# Designing a minibinder against a phage virion morphogenesis protein

This site poses two chemical problems at once: a strand edge whose backbone needs hydrogen-bond partners, and a run of leucine, isoleucine and phenylalanine side chains on neighboring helices that need nonpolar cover. The target is a phage virion morphogenesis protein from Persicobacteraceae, possibly a single domain of it, and the binder has 93 residues. All structures and effects here come from computational prediction, and none has been confirmed by experiment.

Target sequence: MRDFIQNIKALQDYINTEALDDIGDEAVSHYKKSFRDEAFSDKSEKDMPWQEVKRRQGNKRKKRAANTRKILTGDTGDLGRSIDYRKENRAVIITNPKIYAKVHNEGGKAGKTEFTMPKRQFIGPSLILNRKLKSRLTRNFKRILK

Starting binder: EEEEEVEELEEEVEEEVEELEEEGPPDFNKGAKSSSSSSSSSIKIGLLSQIYRLLAIIIYKKIKAKKLSLKDRYELYKELYLFKEKYKKELNQ

Co-folded model of the target and the binder:
Amino acid sequence: MRDFIQNIKALQDYINTEALDDIGDEAVSHYKKSFRDEAFSDKSEKDMPWQEVKRRQGNKRKKRAANTRKILTGDTGDLGRSIDYRKENRAVIITNPKIYAKVHNEGGKAGKTEFTMPKRQFIGPSLILNRKLKSRLTRNFKRILK
Amino acid sequence: EEEEEVEELEEEVEEEVEELEEEGPPDFNKGAKSSSSSSSSSIKIGLLSQIYRLLAIIIYKKIKAKKLSLKDRYELYKELYLFKEKYKKELNQ
């Protein structure tokens, strides 16, 4: 029984030192997955698919990287790779600092043009992520309480 | 005499933790309650209050699954009470 009380103290240490990093790592992985799926996952996997792009449609006589590369990846894939997290006292902030991240995530006007960027969400509230976070934390808590 | 004190603590803590279970699973997106106003390029998640809430429920279920001496039950319910209080403190932040 004293072992169980000691394990409870170890849980406090886990919360103070590791739990927010586990949340950050899981969330970043979940949001980056949107770029592989070309879809955001909220209530179920890939339930918010992204609009197709013209460069990948139709008869393609040239085999260029732009004709086959994934949506929102450019040649470098920089937008997806820029997703990261930082810790605050009581939570984790998931961010993408790129200038055009917001207009892609929400859709809307791009700069001064009348062009309207389609919404291709990759960051936002997600029930699937909430389940992943609960599962990851529960496994770690149970491992420590043993 | 100590048995009455232990039972009183246990009843108080059990009632409070059962209320947490009735509220449903932890919502790690809850820190974004007003964050629908937050930029589409960021989101706040993983509130410490929700971590403590999940932890209190897990500890409670472990205590209920064990056969424990009076002394051990008292010590464990005291620890559980402290985690539930941390949940309340974080919730008010």

In the starting design, binder strand 1 pairs with target V92, I94 and N96. Binder helices 2 and 3 cover the target's N-terminal helix, while helix 2 and the loop around binder F28 meet its C-terminal helix. Swaps always refer to the binder, and each mutant is built on and compared with the baseline, the best design so far.

## The strand and its flanking loops

I43→L/I58→S is expected to hurt. In strand 1, leucine keeps the backbone hydrogen bond to target I94 but loses isoleucine's packing against I94 and P125. In helix 2, serine gives up target T138 and only grazes F141. Both swaps reduce nonpolar cover, so either could be responsible.

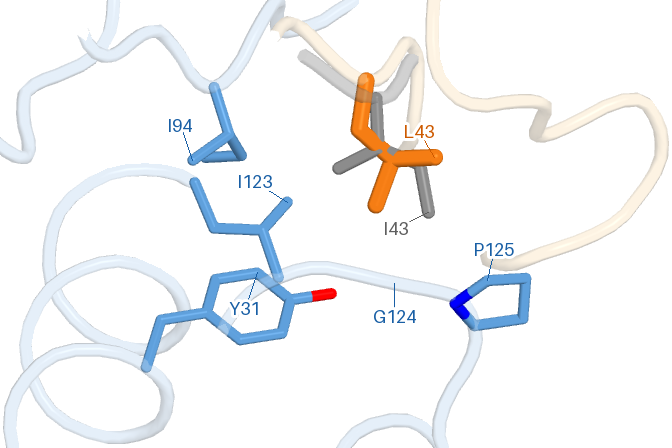
I43→L beside target Y31, I94 and I123–P125, with the old side chain gray, the new one orange and target residues blue. Dashes in these pictures mark polar contacts in a single prediction; only those that persist from model to model count as bonds in the text.

K44→M is predicted to bind more weakly. Methionine still lies across target A91 and I93 but cannot form lysine's salt bridge with target E88. The missing charge may matter, although binder Y52 and K86 also lose their hydrogen bonds to target Q12.

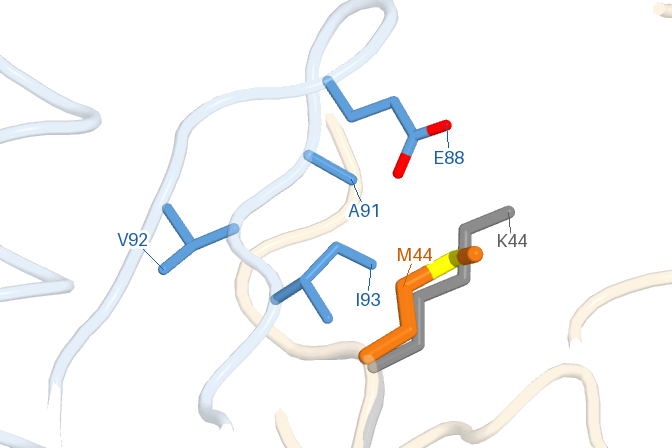
K44→M with target E88, A91, V92 and I93.

The predicted effect of F28→I/K86→Q is strongly negative. In the baseline, the F28 ring rests on target L133, K134 and L137, and K86 in helix 3 hydrogen-bonds to target Q12. The mutant cannot be placed reliably on the target, so its contacts are unknown. Loss of an aromatic anchor is plausible but unproven.

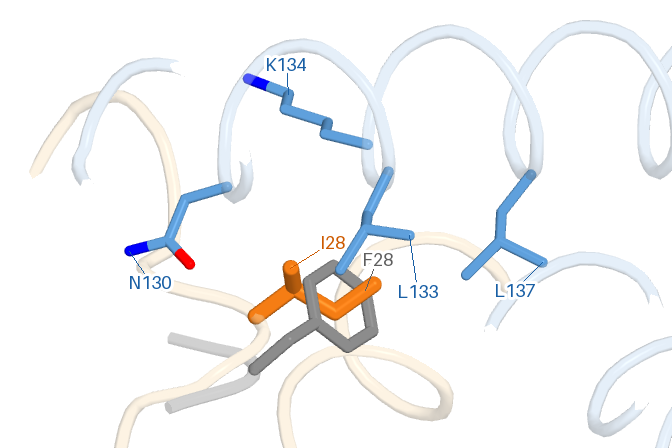
F28→I with target N130, L133, K134 and L137.

L47→S is expected to help and becomes the baseline. Both side chains merely brush target R90 and A91 from the loop after strand 1, so direct contacts do not explain the gain. A small polar residue may suit a turn where leucine buries little against the target.

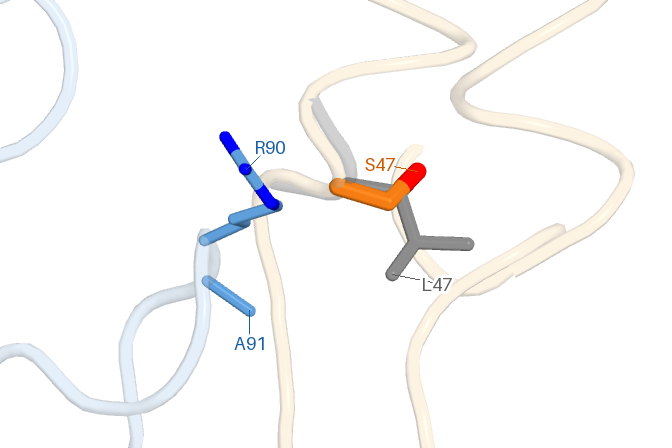
L47→S with target R90 and A91.

## Helices against the target's N-terminus

I63→Y/E79→D ranks far worse. Tyrosine reaches target F4 from a helix 2 position that had no stable contact, and aspartate in helix 3 settles on target I5, whereas glutamate skimmed I8 and K9. A carboxylate against a nonpolar side chain could be costly, and binder Y52 also loses its bond to target Q12.

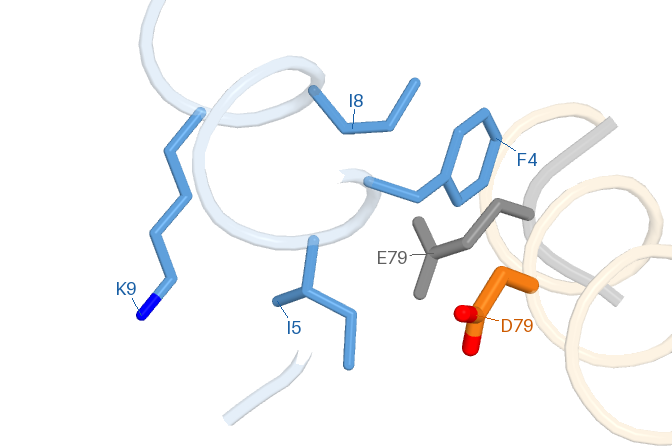
E79→D with target F4, I5, I8 and K9.

P26→Y/I58→F/I63→F/E75→V is predicted to be strongly deleterious. F58 adds target K142 and L145 to its contacts, F63 reaches target F4, I8 and L145, and V75 meets target I5, while Y26 loses proline's packing on target K134. The added bulk may shift the binder, since its I43 leaves target Y31. More nonpolar contact does not guarantee a better fit.

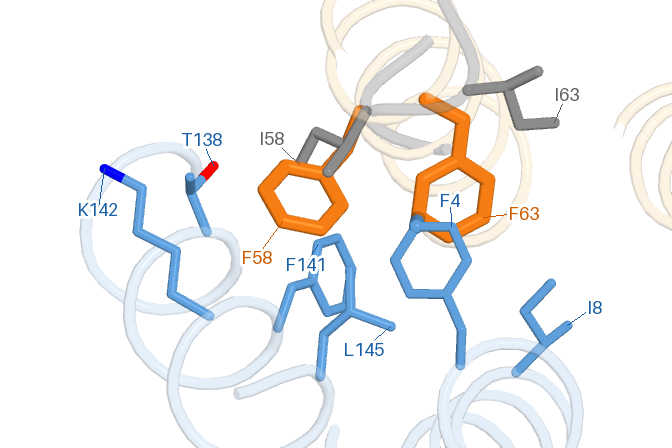
I58→F and I63→F with target F4, I8, F141 and L145.

## Side chains along the paired strand

I43→V/K44→Q/L48→N/Y52→E is expected to hurt considerably. Valine retains only target I123 from isoleucine's packing partners, while Q44 and N48 keep the contacts of the residues they replace. E52 loses the hydrogen bond to target Q12 and puts a charge against target I15. The backbone bonds survive, which suggests that the cost lies in the side chains.

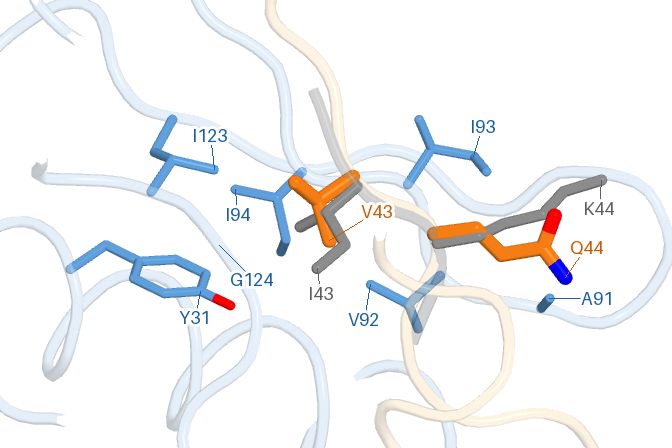
I43→V and K44→Q with target Y31, A91, I93, I94 and I123.

K44→R/I45→V/L55→M/I63→M ranks worse. Arginine packs as lysine did, valine trades target Y31 for V92, M55 adds target I15, and M63 makes no lasting contact. These modest changes identify no clear cause, though both binder hydrogen bonds to target Q12 disappear.

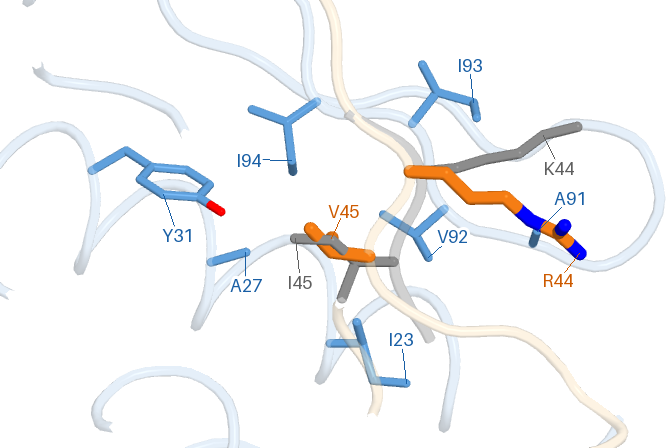
I45→V and K44→R with target Y31, V92, I93 and I94.

For I43→A/K44→I/I58→V/E79→K, the predicted effect is large and negative. Alanine keeps its backbone bond but vacates the pocket around target Y31 and I123. I44 hardly reaches the target strand, V58 loses target T138, and K79 remains peripheral. Reduced packing at several positions is the likely explanation.

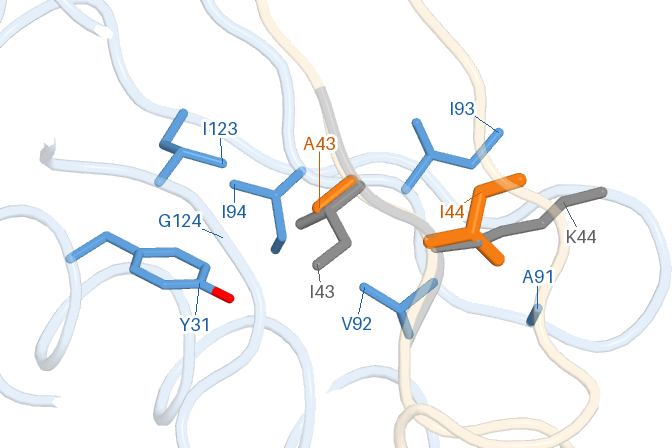
I43→A and K44→I with target Y31, A91, I93, I94 and I123.

## Helix 2 and the following loop

K66→M is predicted to be deleterious. Both side chains lie against target F4, so the local contact offers no explanation. Elsewhere, binder P26 loses its packing on target K134 and binder Y52 its bond to target Q12.

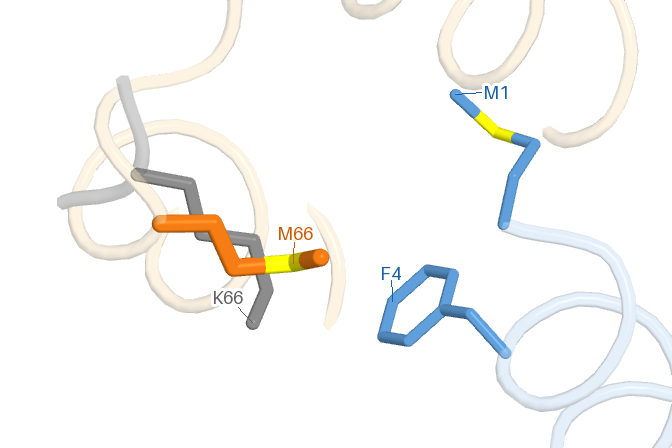
K66→M with target M1 and F4.

I51→M/Y52→M is expected to hurt. M51 leaves target I15 but keeps I23 and reaches A19, L20 and L137. M52 loses tyrosine's hydrogen bond to target Q12 and most of its contact with I15, which may outweigh the wider reach at 51.

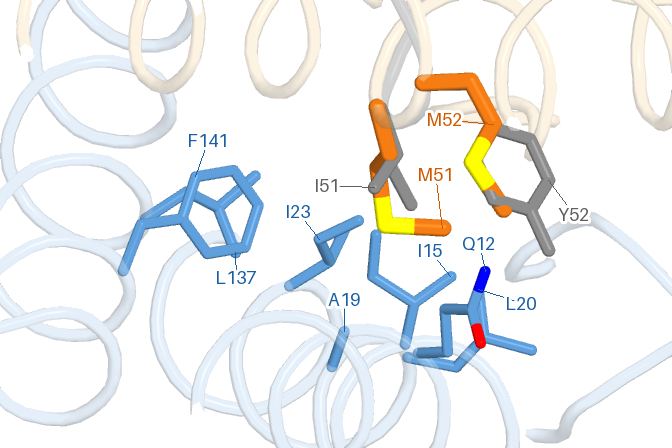
I51→M and Y52→M with target Q12, I15, A19, I23 and L137.

I51→L/L55→G is predicted to bind more tightly and becomes the baseline. L51 keeps target I15 and I23 and adds A19, L20, L137 and F141, bridging the target's two helices. Glycine nearly abandons target L11 and F141. Although glycine usually destabilizes a helix, the space it frees may let L51 seat more deeply; neither swap is tested alone.

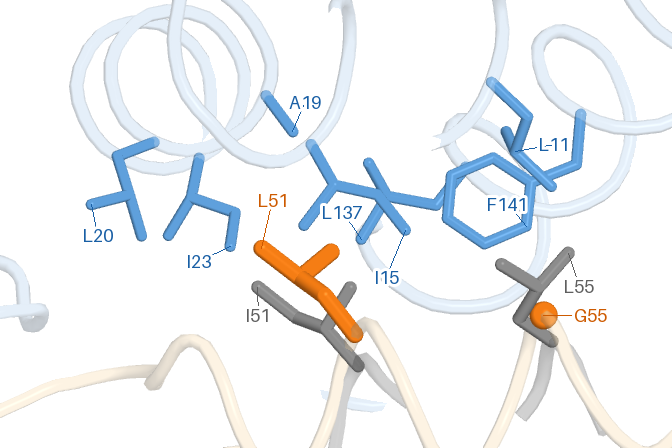
I51→L and L55→G with target L11, I15, I23, L137 and F141.

## The strand entry and helical contacts

S41→G is predicted to be neutral, so the baseline stays. Glycine loses the backbone bond to target N96 and the packing on A101. New contacts from binder I45 to target V92, L129 and L133 may compensate.

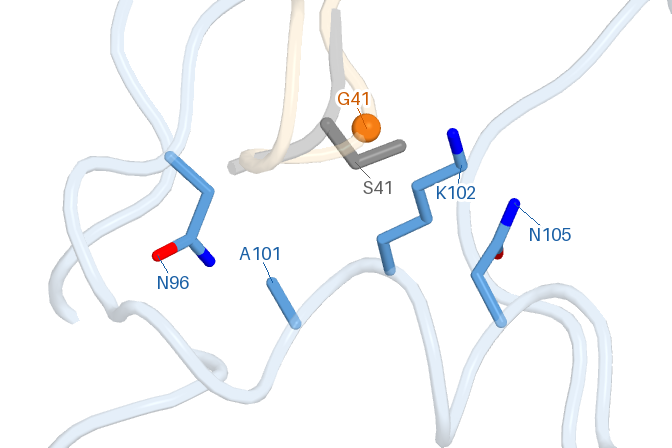
S41→G with target N96, A101 and K102.

L51→F/L76→H ranks about the same and is not kept. Phenylalanine holds leucine's contacts except target F141. In helix 3, histidine preserves packing on target M1, F4 and I5 and adds a hydrogen bond to the M1 backbone. Both positions appear to accept a ring.

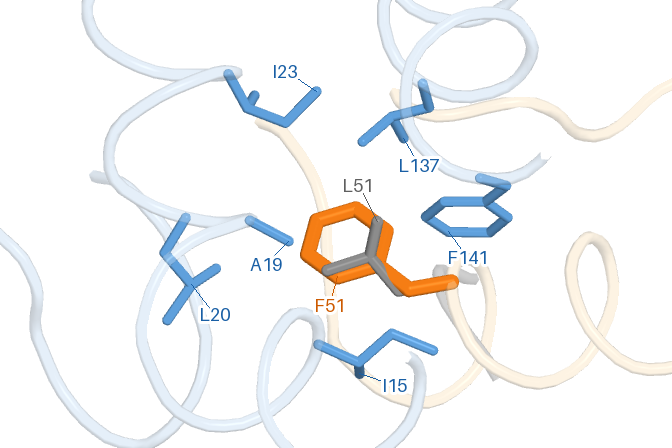
L51→F with target I15, A19, L20, I23, L137 and F141.

K66→M, repeated on the current baseline, has no appreciable predicted effect and is set aside. It again preserves the contact with target F4. Its earlier penalty therefore seems to depend on the surrounding design or on variation between predictions.

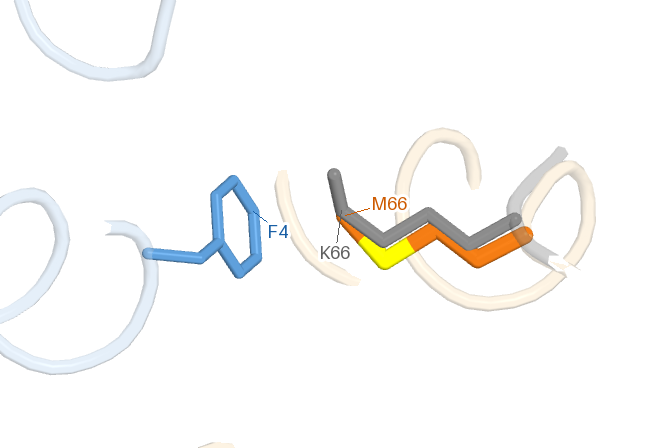
K66→M with target F4.

## The long loop and strand 1

D27→N/S37→D/S40→A/I43→V is predicted to be neutral and is not adopted. The loop positions have at most glancing contacts, before and after. Valine loses target Y31, G124 and P125 but here holds I94 as well as I123. Its tolerance in this setting cautions against blaming it alone for the earlier large loss.

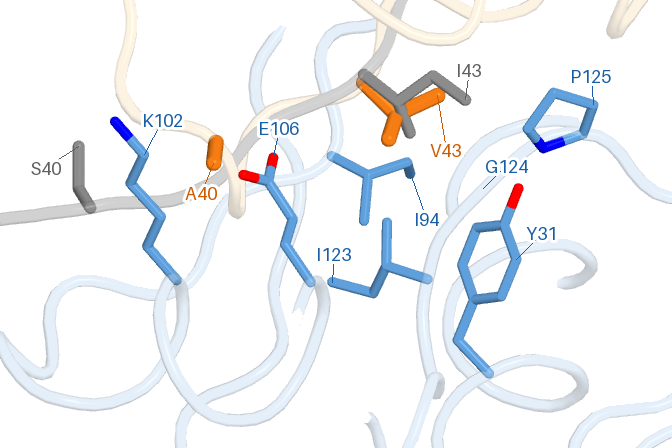
I43→V and S40→A with target Y31, I94, K102 and I123.

P26→I/N29→Q/K66→M/K84→I is predicted to be beneficial and becomes the baseline. I26 retains the contacts with target N130 and K134, Q29 those with P125 and the S126 backbone, and M66 that with F4. Position 84 stays off the interface. The gain may be indirect, as binder I45 now meets target Y31 and binder L68 meets target M1, but no single swap can be credited.

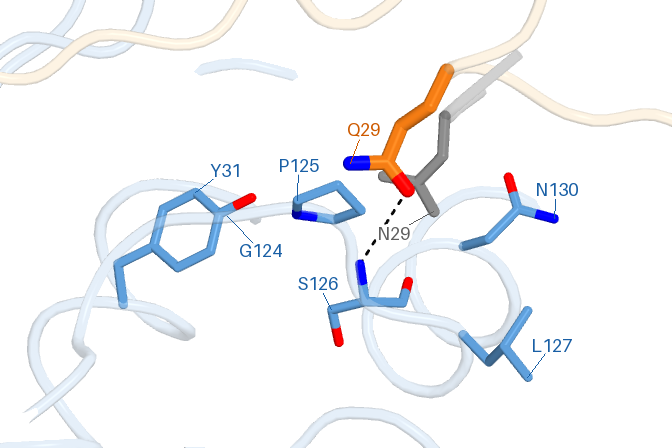
N29→Q with target P125, S126 and N130.

S39→F ranks no better or worse and is dropped. The ring reaches target A101, K102 and N105, where serine had no stable contact. Meanwhile, binder S42 loses target T95 and binder I43 loses target Y31 and P125, possibly cancelling the benefit.

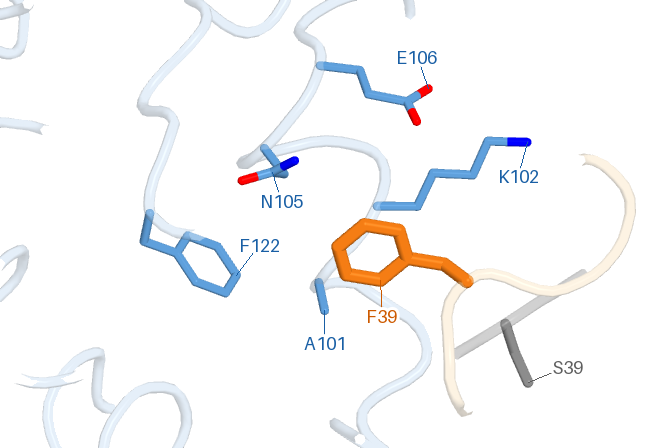
S39→F with target A101, K102 and N105, with the old binder superimposed on the new pose.

I45→V is expected neither to help nor to hurt, leaving the baseline unchanged. Valine keeps the backbone bond to target V92 and the packing on I94, while exchanging target I23 and Y31 for A27 and V92. Either β-branched residue appears to suit this strand position.

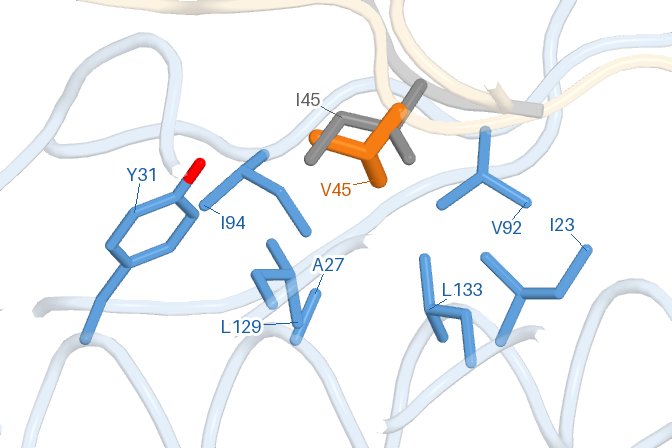
I45→V with target I23, A27, Y31, V92 and I94.

## What the target asks of a binder

The best design carries P26→I/N29→Q/L47→S/I51→L/L55→G/K66→M/K84→I. It ranks far better than the start, and its interface is predicted with confidence.

Final binder: EEEEEVEELEEEVEEEVEELEEEGPIDFQKGAKSSSSSSSSSIKIGSLSQLYRLGAIIIYKKIKAMKLSLKDRYELYKELYLFIEKYKKELNQ

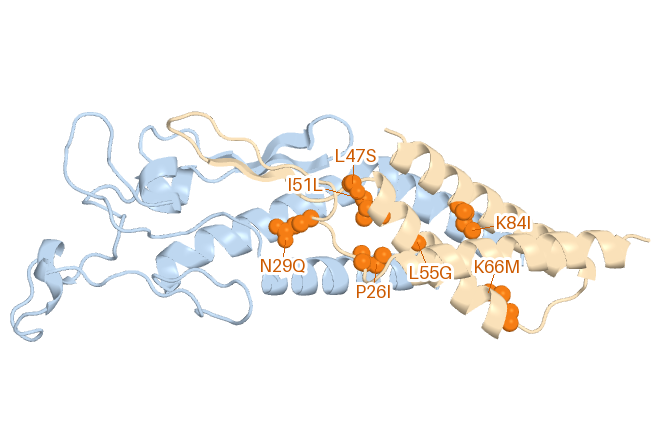
The final complex, with the target pale blue, the binder pale orange and side chains that differ from the start as orange spheres.

The predictions favor a strand that pairs with target V92 and I94 and presents β-branched nonpolar side chains at binder 43 and 45. Isoleucine fills the pocket at 43 most fully, and lysine remains the preferred residue at 44. A small polar residue suits the turn at 47.

Against the target's helices, the modelled interface favors leucine at binder 51, paired with glycine at 55, to span target I15, I23, L137 and F141. Binder F28 and I58 cover the target's C-terminal helix, Y52 lies over target Q12 and I15, and L76 and F83 cover the N-terminal helix. Every mutant that replaces F28, Y52 or I58 ranks worse, though always alongside other swaps.

The predictions argue against stripping nonpolar cover from these positions, placing carboxylates against target I5 or I15, and crowding aromatic rings near target F4. Added contacts at the rim offer little when the central packing loosens in exchange.